# Reshaping a nanobody against a type I restriction enzyme R domain protein

The starting design was a 125-residue nanobody, modelled with all three binding loops (CDRs) against a type I restriction enzyme R protein N-terminal domain-containing protein from Bacteroidia.

Target: MQALKLPPFDARVKEEKGKKHIFDIIRKKFVVLTPEEWVRQHFIHFMLAAKYPASLMAVERMVVVNGLRQRADIVLYNRQGKPALIVECKAPEVPVNNTTLAQAARYNIPLQVDYLVVTNGMDNYCILLDKTGQNHQVIGQMPDFETINGKTV

Starting nanobody: QVQLVESGGGSVQAGGSLRLSCAASGQPIILLTMGWFRQAPGKEREGVAALSALYDSTYYADSVKGRFTVSLDNAKNTVYLQMNSLKPEDTALYYCAAANRSTGRVLGESRYAYWGQGTQVTVSA

Here is the predicted structure of the unmutated complex.
Amino acid sequence: MQALKLPPFDARVKEEKGKKHIFDIIRKKFVVLTPEEWVRQHFIHFMLAAKYPASLMAVERMVVVNGLRQRADIVLYNRQGKPALIVECKAPEVPVNNTTLAQAARYNIPLQVDYLVVTNGMDNYCILLDKTGQNHQVIGQMPDFETINGKTV
Amino acid sequence: QVQLVESGGGSVQAGGSLRLSCAASGQPIILLTMGWFRQAPGKEREGVAALSALYDSTYYADSVKGRFTVSLDNAKNTVYLQMNSLKPEDTALYYCAAANRSTGRVLGESRYAYWGQGTQVTVSA
Repeated sequence: MQALKLPPFDARVKEEKGKKHIFDIIRKKFVVLTPEEWVRQHFIHFMLAAKYPASLMAVERMVVVNGLRQRADIVLYNRQGKPALIVECKAPEVPVNNTTLAQAARYNIPLQVDYLVVTNGMDNYCILLDKTGQNHQVIGQMPDFETINGKTV
Repeated sequence: QVQLVESGGGSVQAGGSLRLSCAASGQPIILLTMGWFRQAPGKEREGVAALSALYDSTYYADSVKGRFTVSLDNAKNTVYLQMNSLKPEDTALYYCAAANRSTGRVLGESRYAYWGQGTQVTVSA
């Protein structure tokens, strides 16, 4: 598997019906191992190592916010049960550039979720969106969970 | 980290045009606010133009409105300042700057964390 610029983790991999599968600790099942899934699993474990609660994470979940329905690669909920951070995962060979960042931001701005992360496992960007969806801040590090949960605002 | 390199400065007669370029490296600029500032000898540095590309928002100082245009080339990660109808009063050292935030006074220099070295523009009568 390709080495990423995310911390390694102890991946559970098996072959089934001629395809490699990886265990997803959040969905609690094996899923087909693709380059994008490799990035997604790395980012899930990165978040767990940073003490984000597993019970507040969902993977490939349909998110309904402000009357909109969008599938999120990873969503973290706050303790009030609202989506607070969304991660968009790309395969490592997909560049994270002006075009892909603009697409991800514009797609997620209407949800008015506080944080958007875009990652291909090689480059990671974290964006704090304001509640109007018309302003943002690029932040240099993933915030801790208490910040996401609202202790800072 | 963002590194900014300006180019395109020079000397021109009043009424002429110049285009400044600001090549950025280190991260995609689509998520940044990009600004142009200038400093004439003996004066404080002032904001000239700014672009918040994600929202397609442009901002201009009154002294340059209608004469200057800011734009972005996504493929080159580069911001331009097209300066038309130049006046001797436009003579200054021009800086490109970038900010991680898209809020507040976009022509105020205090919000900008990354700065280029500057490029000289001289407009003769």

Residues are numbered sequentially along each chain, without an antibody scheme. CDR1 lay against the target helix at Asn98 and Leu101 and reached strand residues Tyr125 and Ile127. CDR2 bridged that helix and the loop leading into target His136, while CDR3 made backbone hydrogen bonds along the strand from His136 to Val138.

All structures and binding outcomes here are computational predictions, and none was measured. Each variant was compared with its parent sequence, the best design up to that point.

## 1. Leucine 54 to alanine

Leu54 in CDR2 rested against target Ala102, Ala105 and His136, and its backbone hydrogen-bonded to Arg106. With alanine there, the nanobody was predicted to bind far less strongly. No reliable binding position emerged, and leucine stayed. A methyl group was probably too small to fill the space between helix and strand.

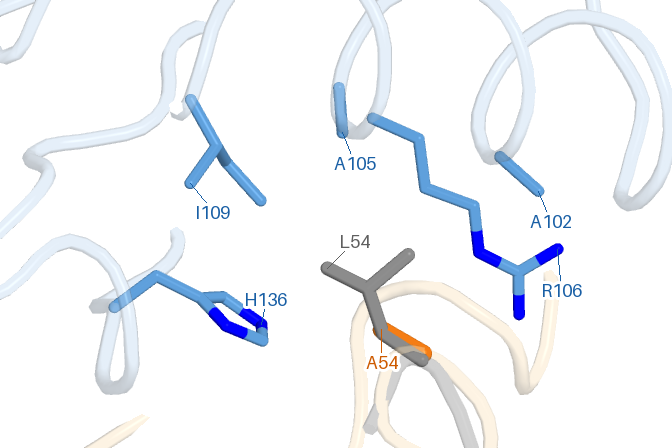
Leucine 54 (gray) to alanine (orange), overlaid on the parent's pose, with target Ala102, Ala105, Arg106 and His136 in blue. The close-ups each come from a single predicted structure, whose polar contacts are dashed; the text counts only contacts that most of the models share.

## 2. Threonine 103 to histidine

Thr103 in CDR3 touched target Asn135. Judged against the parent sequence, the histidine variant's predicted hold was firmer, and it became the new parent. His103 still met Asn135, and binder Ser102 gained contact with target His136. The ring may have offered this polar loop a broader surface.

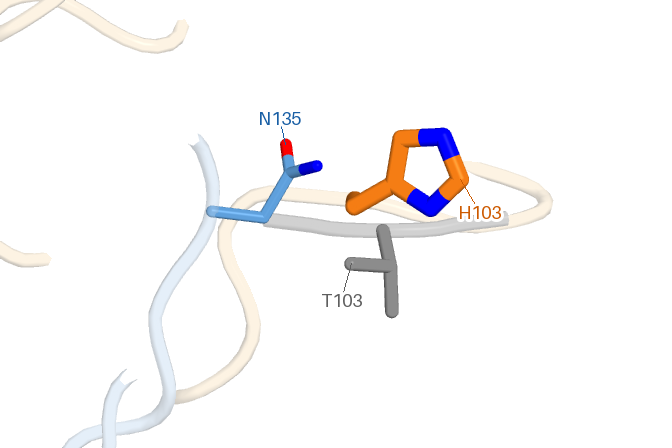
Threonine 103 to histidine, beside target Asn135.

## 3. Leucine 54 to isoleucine

Binder Leu54 now lay against target Ala102, Ala105, Arg106 and His136. The computed verdict on isoleucine was strongly destabilizing for binding. Ile54 kept Ala105 and His136 and reached Ile127, but lost Ala102 and Arg106, including the backbone hydrogen bond. The two side chains are equal in size, so branching nearer the backbone probably spoiled the fit against the helix.

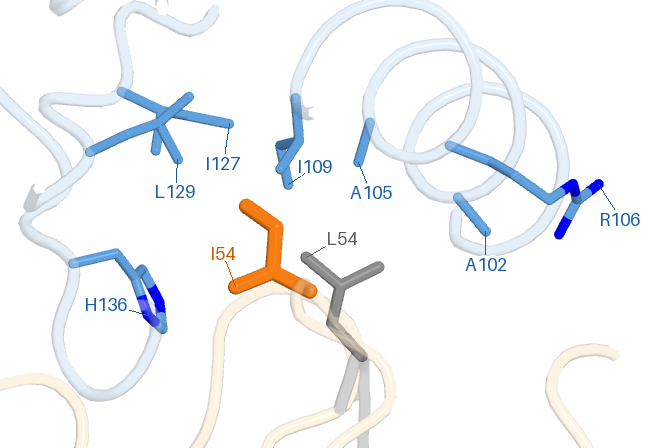
Leucine 54 to isoleucine, among target Ala102, Ala105, Arg106, Ile127 and His136.

## 4. Tyrosine 55 to phenylalanine

Tyr55 in CDR2 lay along target Gln134, Asn135 and His136, hydrogen-bonding to the histidine. Given phenylalanine instead, the nanobody was expected to bind much more weakly. It could not be placed with confidence. Only the hydroxyl had been removed, which suggests that its hydrogen bonding helped anchor the loop.

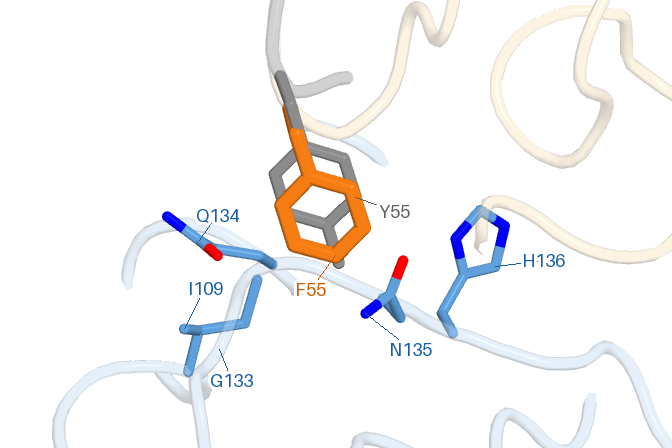
Tyrosine 55 to phenylalanine, near target Gln134, Asn135 and His136.

## 5. Arginine 101 to serine

Arg101 in CDR3 leaned on target Gln137. The serine variant's modelled hold was looser than the parent's. Ser101 still touched Gln137, and CDR1 gained contacts, but packing was lost between binder Ser102 and target His136, and between binder Leu54 and target Arg106. Length or positive charge may have helped seat CDR3.

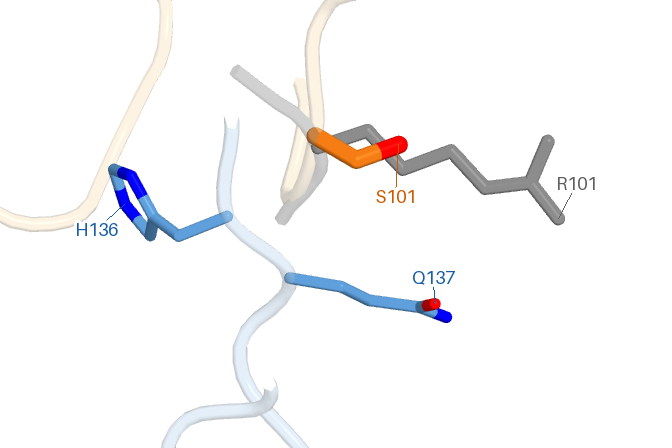
Arginine 101 to serine, with target His136 and Gln137.

## 6. Arginine 101 to lysine

The same arginine, beside target Gln137, was next replaced by lysine. The substitution was predicted to be roughly neutral for binding, and arginine stayed. Lys101 kept the Gln137 contact and nothing shifted elsewhere, consistent with either long, positive side chain serving here.

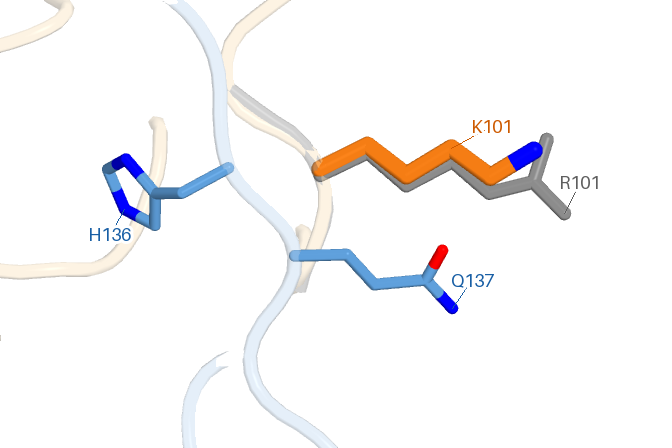
Arginine 101 to lysine, with target His136 and Gln137.

## 7. Tyrosine 55 to glutamine

Glutamine replaced the binder tyrosine that covered target Gln134 through His136. The edited nanobody was predicted to bind far less strongly, and no dependable complex emerged. Glutamine can form hydrogen bonds, but it probably lacked the reach and flat surface of the tyrosine ring.

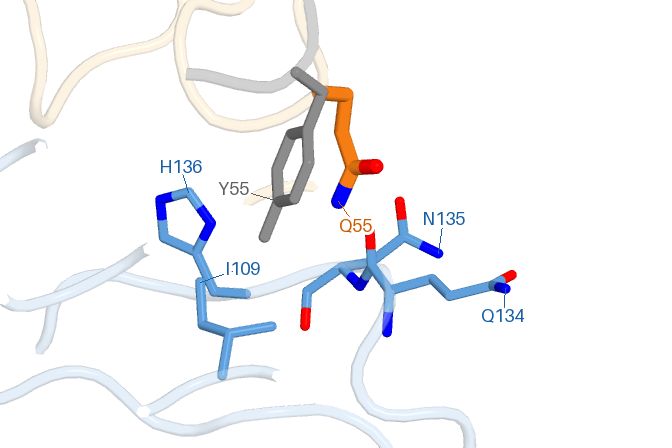
Tyrosine 55 to glutamine, overlaid on the parent's pose, near target Ile109, Gln134, Asn135 and His136.

## 8. Asparagine 100 to isoleucine

Asn100 in CDR3 touched target Val138 and paired with it backbone to backbone. Compared with the parent sequence, the isoleucine variant had a looser predicted grip. The hydrogen bond survived, but the packing against Val138 went, as did binder Pro28's contacts with target Asn97 and Asn98. Although isoleucine is hydrophobic like valine, its branched shape may have fitted poorly here.

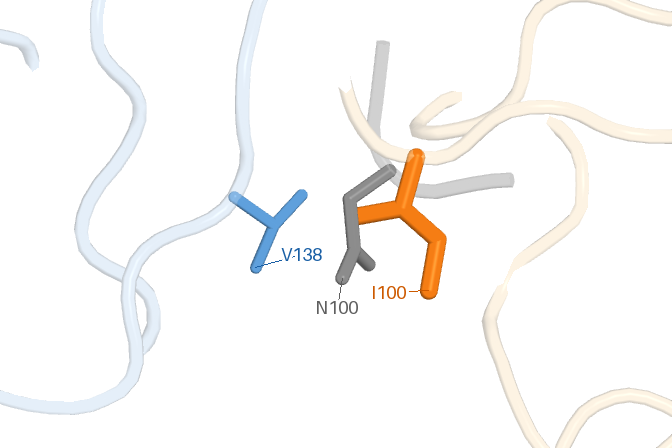
Asparagine 100 to isoleucine, beside target Val138.

## 9. Serine 52 to lysine

Ser52 in CDR2 had no consistent contact with the target. Lysine was computed to be stabilizing for binding and was carried forward. Lys52 hydrogen-bonded to target Asn135 and the Gln134 backbone, probably because its length brought an amine within reach of that loop. The backbone of binder Ala53 also gained a bond to target Arg106, though binder Pro28 and Leu54 lost some packing.

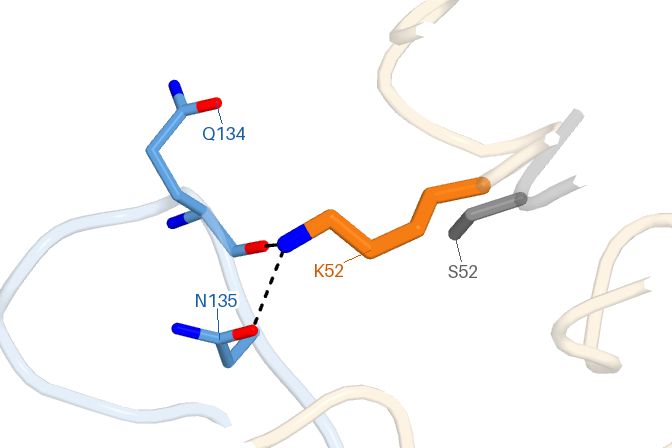
Serine 52 to lysine, with target Gln134 and Asn135.

## 10. Tyrosine 55 to aspartate

In the new parent, Tyr55 touched target Ile109 and Gly133 through His136, with hydrogen bonds to His136 and the backbones of Asn135 and His136. With aspartate, binding was expected to be far weaker. The model found no trustworthy placement. A short carboxylate probably could neither cover this surface nor donate a hydrogen bond as the hydroxyl could.

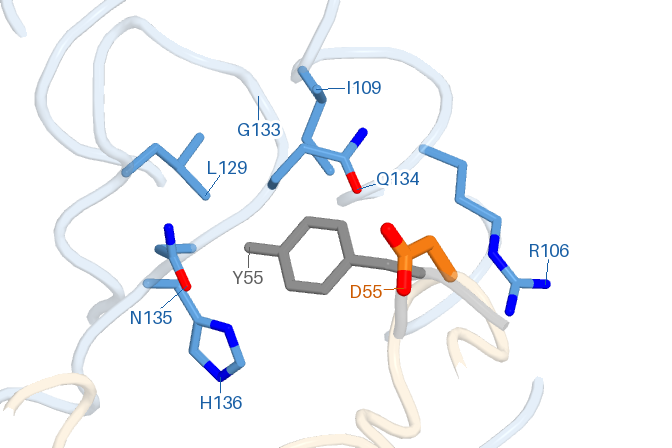
Tyrosine 55 to aspartate, overlaid on the parent's pose, near target Arg106, Ile109 and Gly133 through His136.

## 11. Aspartate 56 to serine

Asp56 in CDR2 formed a salt bridge with target Arg106. The serine variant's predicted hold was about as firm as the parent's, and aspartate stayed. Ser56 only grazed Arg106, and binder Ala53 lost its backbone bond to that residue. The salt bridge may have contributed little overall, as often happens where water competes for the charges.

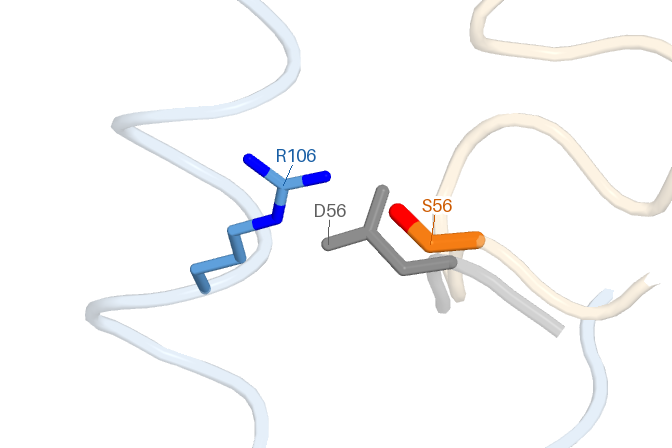
Aspartate 56 to serine, beside target Arg106.

## 12. Glutamine 27 to tyrosine

Gln27 in CDR1 made only glancing contact with target Val138. Tyrosine was predicted to stabilize binding and joined the parent sequence. Tyr27 settled against target Tyr125 and Val138, with no contact changes elsewhere. Its ring probably covered a hydrophobic patch that glutamine had left exposed.

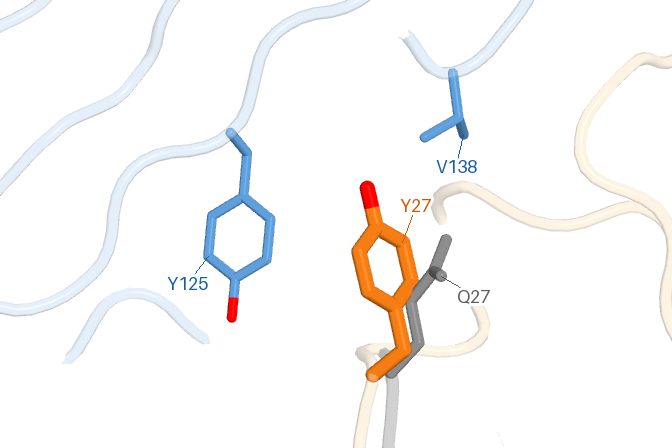
Glutamine 27 to tyrosine, with target Tyr125 and Val138.

## 13. Lysine 52 to arginine

In this parent, Lys52 hydrogen-bonded to target Asn135. With arginine in its place, the nanobody was predicted to bind less strongly. Arg52 bonded to both Asn135 and the Gln134 backbone, so its own contacts did not explain the decline. However, binder Tyr55 lost contact with target Gly133, and binder His103 with target His136, suggesting that the bulkier tip disturbed its neighbours.

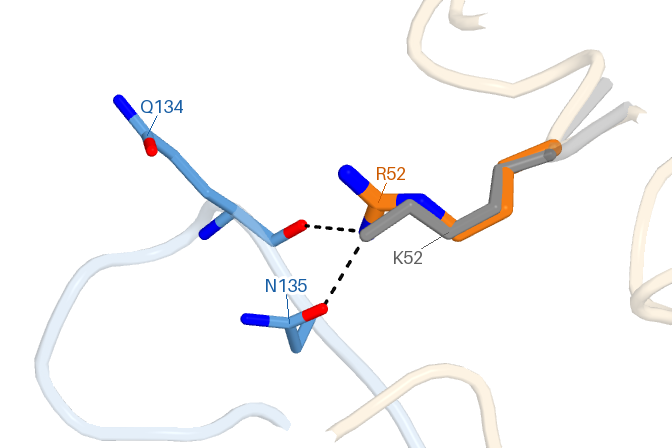
Lysine 52 to arginine, with target Gln134 and Asn135.

## 14. Leucine 54 to threonine

Binder Leu54 sat among target Ala102, Ala105, Ile109 and His136, its backbone bonded to Arg106. Against the parent sequence, the threonine variant's computed hold was far looser. Its position on the target was uncertain. Being short, polar and branched near the backbone, threonine probably suited this largely hydrophobic site poorly.

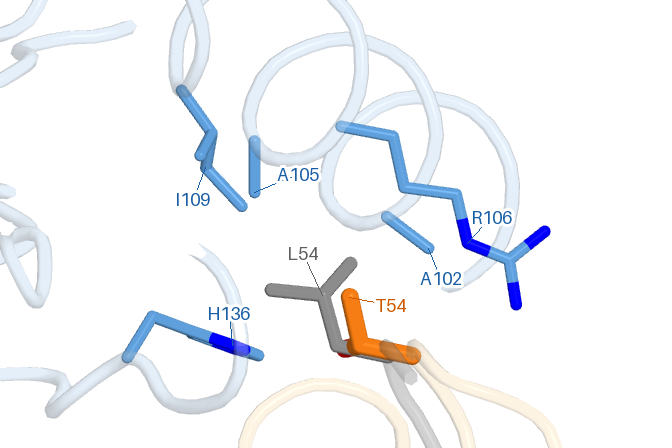
Leucine 54 to threonine, among target Ala102, Ala105, Arg106, Ile109 and His136.

## 15. Lysine 52 to tyrosine

Tyrosine replaced the binder lysine that bonded to target Asn135. The predicted effect on binding was strongly destabilizing, and lysine stayed. Tyr52 lay against target Gln134 and bonded to its backbone, giving up Asn135. Farther away, binder Tyr27 lost target Tyr125 and Val138, so the rigid ring may have shifted the whole nanobody.

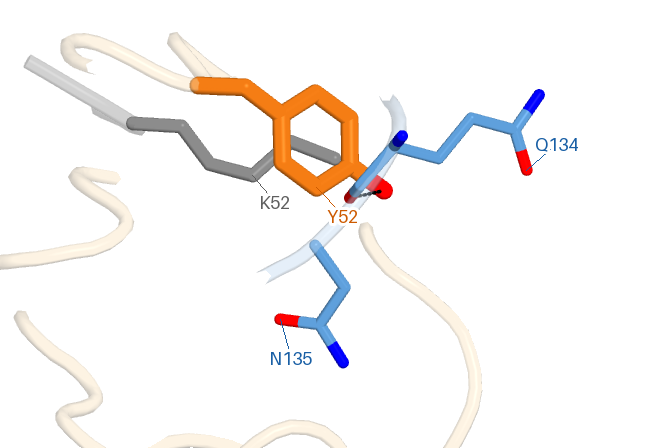
Lysine 52 to tyrosine, with target Gln134 and Asn135.

## The resulting design

The best design combined threonine 103 to histidine, serine 52 to lysine and glutamine 27 to tyrosine. It was predicted to bind far better than the start, with a confidently modelled interface.

Final nanobody: QVQLVESGGGSVQAGGSLRLSCAASGYPIILLTMGWFRQAPGKEREGVAALKALYDSTYYADSVKGRFTVSLDNAKNTVYLQMNSLKPEDTALYYCAAANRSHGRVLGESRYAYWGQGTQVTVSA

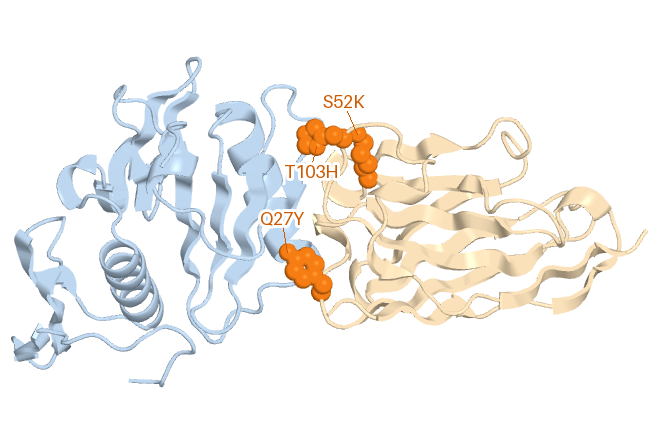
The final complex, with the target in pale blue, the nanobody in pale orange and the substituted side chains as orange spheres.

## What this target wants from a binder

The predictions favored an interface built around binder Leu54 and Tyr55: leucine between the target helix and His136, and a ring with a hydroxyl along the adjoining loop. Every replacement tried at either position was heavily penalized, even isoleucine and phenylalanine. Binder Pro28 through Leu31 also lined the interface but were never varied.

Around that core, the models preferred tyrosine at binder position 27 against target Tyr125 and Val138, a slender lysine at 52 reaching target Asn135, and histidine at 103 beside the same loop. Binder position 101 accepted arginine or lysine, and position 56 tolerated losing its salt bridge. The predictions argued against bulkier groups than lysine at 52, branched isoleucine in place of Asn100, and a short serine at 101.